Scientist: The target is an Ecp2 effector protein-like domain-containing protein from Aspergillus, possibly just one domain of it, and the binder is a nanobody.

Target sequence: MKTTHLTAFLSTFLLVSAKNHCNKSTYTNEVSGGSPKTSDCKTLADNISGGGDWTSSGASQRELAKHGSCRFGTEEAAGEGSLNYYVGNEDIIDVINEMIKRFDPEGNGRLGGSGEFHCDVPAANGGRAGKIKWGIY

Starting design: EVQLVESGGGVVQPGGSLRLSCAASGSISDIYTMAWYRQAPGKQRELVALINYDGDTESADSVKGRFTISRVNAKDTVYLQMNSLRPEDTALYYCYMKNGFFPDSPQYWGQGTLVTVSS

With each chain numbered sequentially, rather than by an antibody scheme, how does the nanobody sit?

Colleague: Its CDR3 loop lies across the target's strands. Binder F101 touches target Q61, R62, E63 and Y137, while F102 rests on G73 to E75, K133 to G135, and Y137. Binder P103 meets target E30 and G113, and D104 forms a salt bridge with target K133. In CDR2, D54 and D56 pair with the target's K66 and R71, and framework Y37 hydrogen-bonds to the backbone of target G34. All structures and binding effects here are computed, so experiments might show something different.

Scientist: What does S105M do in the binder's CDR3?

Colleague: Predicted binding is weaker. The serine only grazes target Q61, and with methionine there the nanobody has no reliable placement. A long, greasy side chain may be a poor match for this polar spot. The starting design stays.

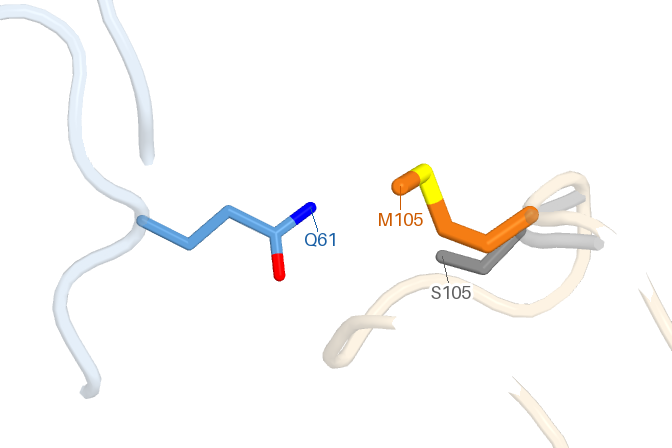
S105M beside target Q61, with the old side chain in gray, the new one in orange and target residues in blue. These views use one predicted model apiece and draw its polar contacts as dashes; a bond that most other predictions lack is treated as absent in the text.

Scientist: And its neighbor, with D104T?

Colleague: That is predicted to be very damaging. The aspartate pairs with target K133, though it also lies against the like-charged E30. Neutral threonine cannot make that salt bridge, and the complex becomes uncertain. I infer that the attraction to K133 outweighs any repulsion from E30.

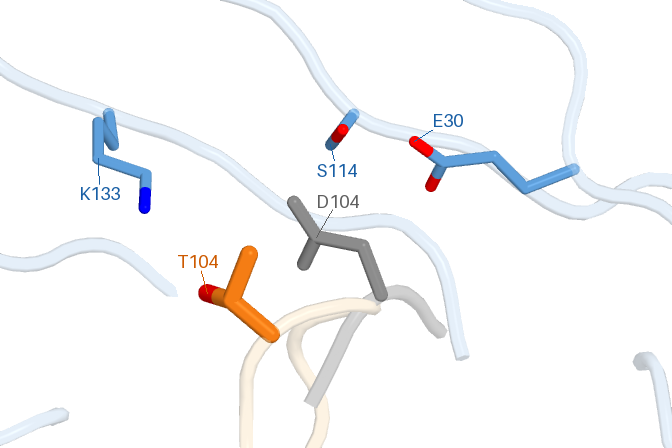
D104T with target E30, S114 and K133.

Scientist: Over in CDR2, how does D54M fare?

Colleague: Predicted binding is much weaker. Binder D54 forms salt bridges with target K66 and R71, despite having E63 nearby. Methionine offers those positive groups no countercharge, which may be why no convincing arrangement emerges.

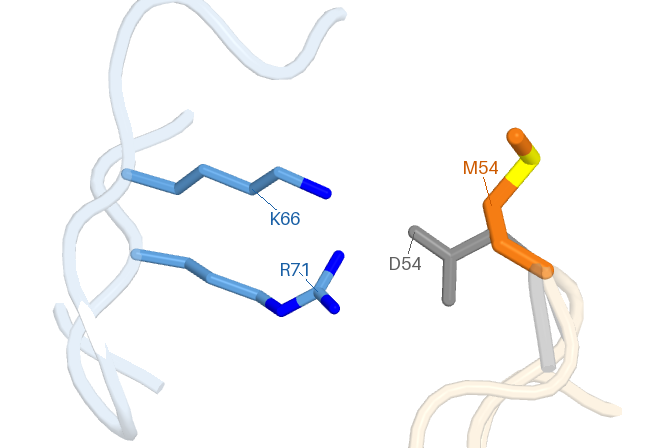
D54M laid onto the earlier design's pose, with target K66 and R71.

Scientist: What about D54L, which is closer to aspartate in shape?

Colleague: It is predicted to impair binding severely. Leucine branches at the same carbon as aspartate, but presents methyl groups to target K66 and R71 in place of charged oxygens. The placement is again unreliable, so similar shape appears insufficient.

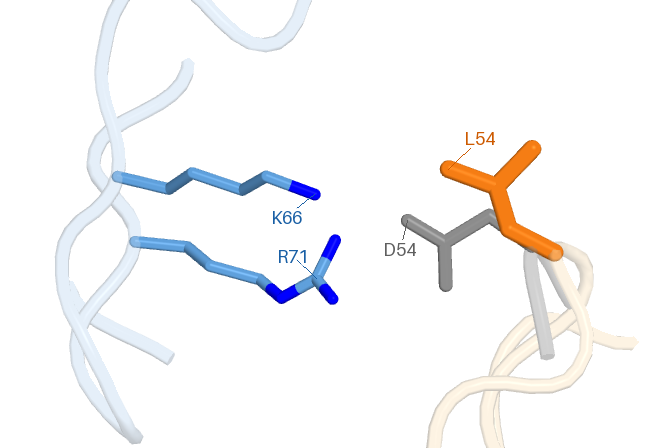
D54L superimposed on the earlier design's pose, with target K66 and R71.

Scientist: And an aromatic ring there, D54Y?

Colleague: Here too, predicted binding is far weaker, with no dependable pose. Tyrosine can in principle hydrogen-bond or lie against a positive group, but it is bulky and neutral. Every replacement tried at 54 removes the charge, which suggests that target K66 and R71 need an acidic partner here. The starting design remains the best design so far.

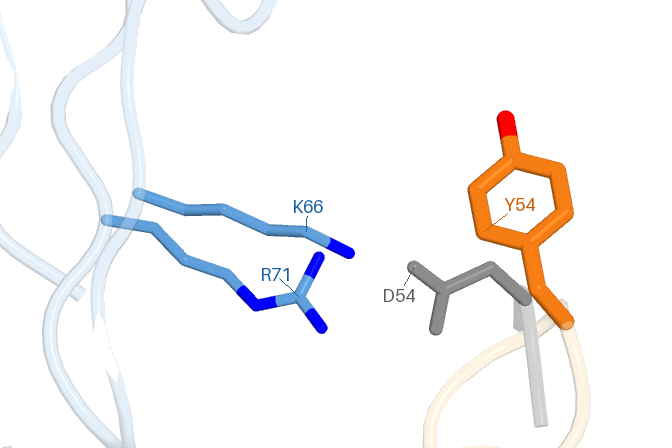
D54Y placed on the earlier design's pose, with target K66 and R71.

Scientist: Back in CDR3, what happens with S105E?

Colleague: It is predicted to improve binding. Where serine hardly reaches target Q61, glutamate makes a hydrogen bond to it, although this brings its charge near target E75. Methionine is also long, so the gain probably comes from combining reach with a good hydrogen-bond acceptor. This becomes the best design so far, and S105E is carried forward.

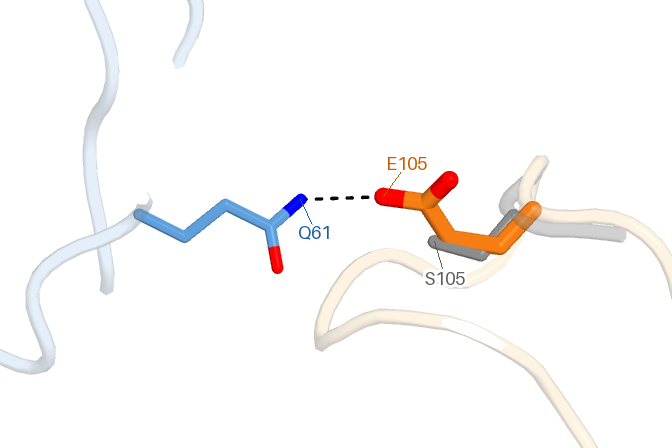
S105E with target Q61.

Scientist: On that background, what does L50P do at the start of CDR2?

Colleague: Predicted binding is weaker. The leucine brushes target G34, while proline keeps no steady contact. Other residues shift too: binder Y32 loses its hold on target R71 and Y137, F101 trades target E63 for G73, and Y53 gains a hydrogen bond to E63. Proline restricts the backbone and lacks an amide hydrogen, so it may distort the structure supporting the loops. Leucine stays.

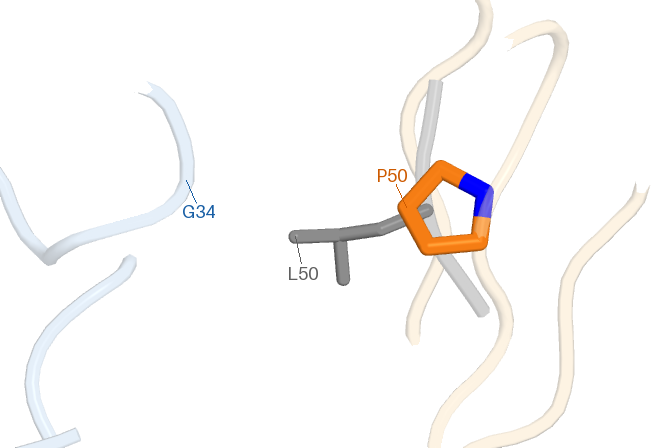
L50P with target G34.

Scientist: How does Y32V in CDR1 compare?

Colleague: The mutation is predicted to be tolerated, with little change either way. In the best design so far, Y32 hydrogen-bonds to target R71 and leans on Y137. The smaller valine has no lasting contact with the target, so those interactions seem dispensable. With no gain, the tyrosine is kept.

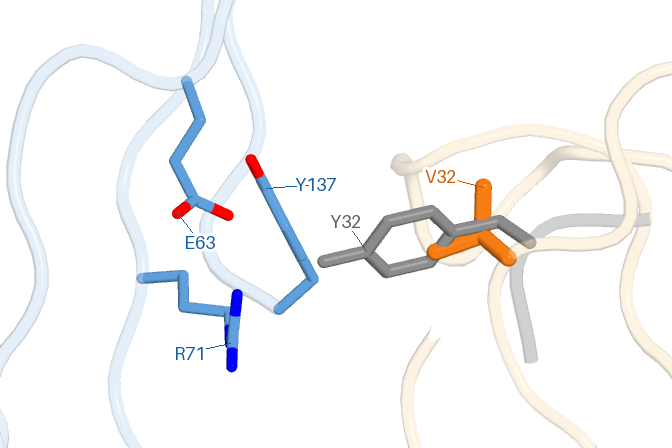
Y32V with target E63, R71 and Y137.

Scientist: What about D56G in CDR2?

Colleague: Predicted binding is about the same. Binder D56 forms salt bridges with target K66 and R71, whereas glycine only just reaches R71. The contrast with D54 is instructive: residues with the same partners need not matter equally. Perhaps D54 satisfies those charges well enough alone. The mutation is not carried forward.

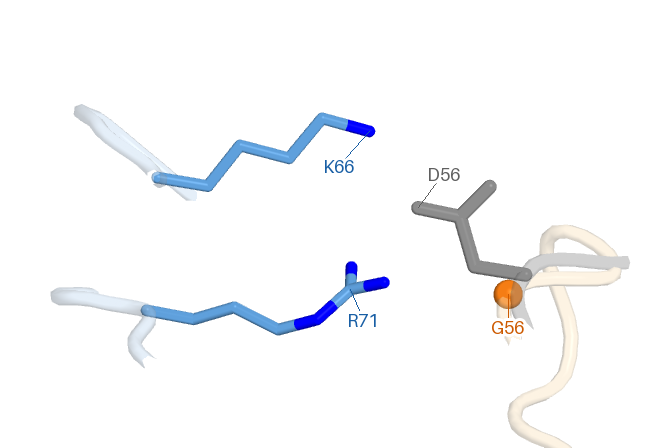
D56G with target K66 and R71.

Scientist: Further along that loop, what is the result of E58I?

Colleague: It is predicted to impair binding. The glutamate makes only glancing contact with target S69. Isoleucine settles against target G34, and binder D56 loses its salt bridge with K66. Since D56G is tolerated, that loss is a doubtful explanation, and the contacts leave the cause open.

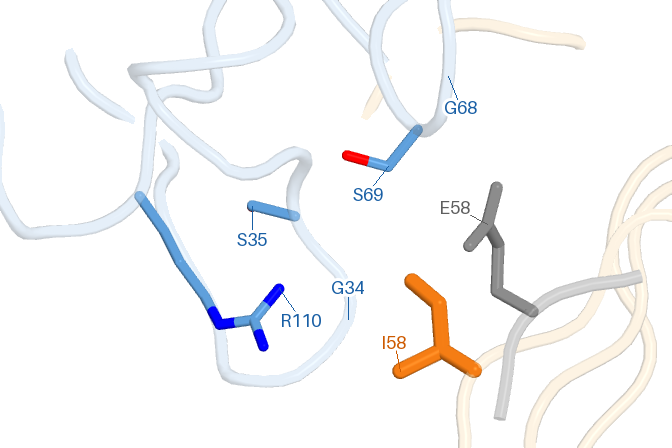
E58I with target G34, S35, G68, S69 and R110.

Scientist: And reversing the charge, with E58K?

Colleague: Predicted binding is again weaker than for the best design so far. Lysine hydrogen-bonds to the backbone of target G34 and rests against S69, so the added contacts do not explain the result. Both mutations at 58 remove a negative charge, which might matter near the target's basic patch, but that is a guess. E58 is retained.

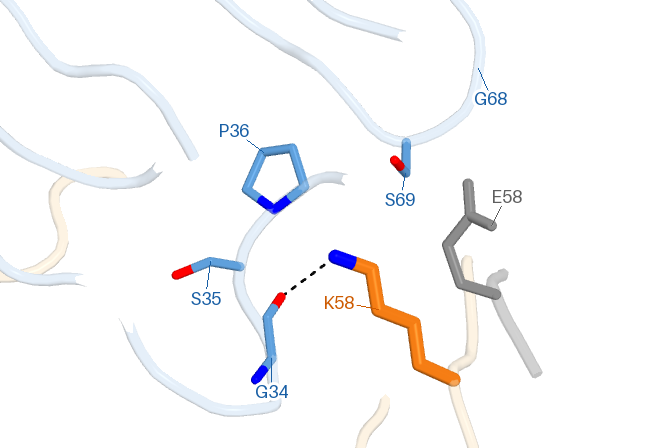
E58K with target G34, S35, P36, G68 and S69.

Scientist: What does F101M do in CDR3?

Colleague: It is predicted to be advantageous. Methionine keeps the backbone hydrogen bond to target Q61 and still nestles against Q61 and Y137, but gives up the ring's contacts with R62 and E63. A slimmer, flexible side chain may fit more easily beside those charged residues, though the contacts alone do not establish that. The design with S105E and F101M is now the best design so far.

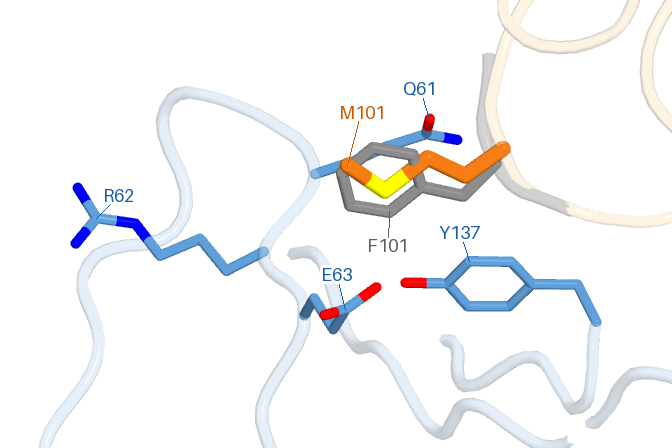
F101M with target Q61, R62, E63 and Y137.

Scientist: With both in place, how does Y32R do?

Colleague: Predicted binding is weaker. Arginine loses the tyrosine's contacts with target R71 and Y137 and finds no stable replacement. Elsewhere, binder Y37, N52 and M101 gain contacts with target G34, R71 and R62 respectively, while F102 leaves Q61. Valine drops the same tyrosine contacts without a predicted penalty, so a likelier cause is the positive charge introduced near target R71. The tyrosine stays.

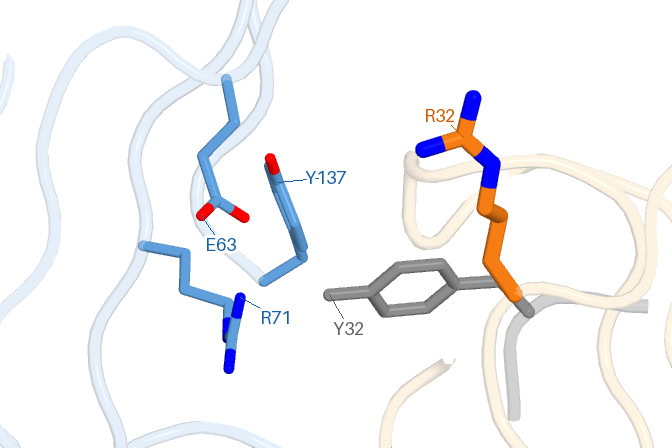
Y32R with target E63, R71 and Y137.

Scientist: What about adding just a hydroxyl, with F102Y?

Colleague: That is predicted to be highly damaging. Binder F102 sits against target Q61, G73 to E75, K133 to G135, and Y137, and with tyrosine the nanobody has no trustworthy pose. Having no side chains, target G73 and G135 plausibly leave a hollow for the ring. The hydroxyl may crowd that space or be buried without a partner, so phenylalanine is kept.

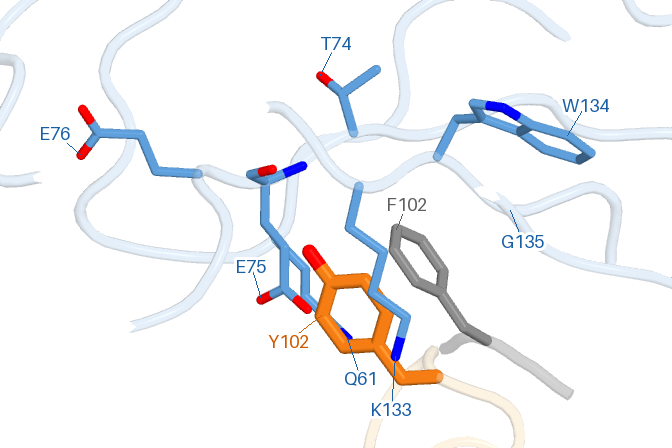
F102Y laid onto the earlier design's pose, with target Q61, T74, E75, E76, K133, W134 and G135.

Scientist: And next to it, P103K?

Colleague: Predicted binding is much weaker. Proline lies against target E30 and G113, while lysine keeps only E30 and forms no salt bridge with it. Binder F102 also loses target G73 and Y137. Binder M101 gains target R62, D104 escapes the like charge of E30, and E58 approaches that of target D40. My inference is that proline's rigidity shapes the loop and holds F102 in its seat.

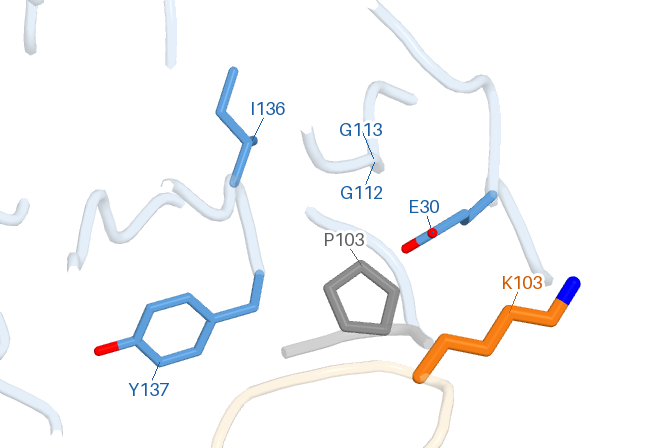
P103K with target E30, G112, G113, I136 and Y137.

Scientist: Which design comes out best overall?

Colleague: The one carrying S105E and F101M. Its predicted binding is much stronger than that of the starting design, with moderate confidence in the modelled interface.

Final design: EVQLVESGGGVVQPGGSLRLSCAASGSISDIYTMAWYRQAPGKQRELVALINYDGDTESADSVKGRFTISRVNAKDTVYLQMNSLRPEDTALYYCYMKNGMFPDEPQYWGQGTLVTVSS

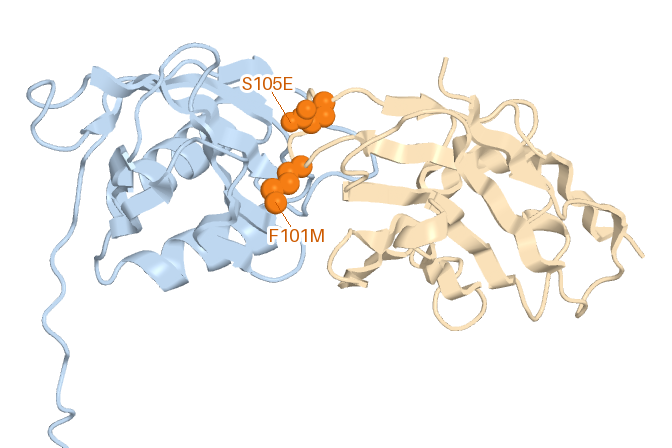
The whole final complex, with the target in pale blue, the binder in pale orange and the side chains that differ from the start as orange spheres.

Scientist: So what does this target want from a binder?

Colleague: The predictions favor a CDR3 with phenylalanine at 102 against the strands around target G73 and G135, a rigid proline at 103, and aspartate at 104 facing target K133. On either side, they prefer flexible methionine at 101 against target Q61 and Y137, and glutamate at 105 to hydrogen-bond with Q61. In CDR2, they favor aspartate at 54 for target K66 and R71, along with the original L50 and E58. Binder positions 32 and 56 can each accept a smaller residue.

They argue against removing the charge at 54 or 104, adding a hydroxyl at 102, or replacing P103 with lysine. Less severely, they disfavor proline at 50, arginine at 32, methionine at 105, and isoleucine or lysine at 58.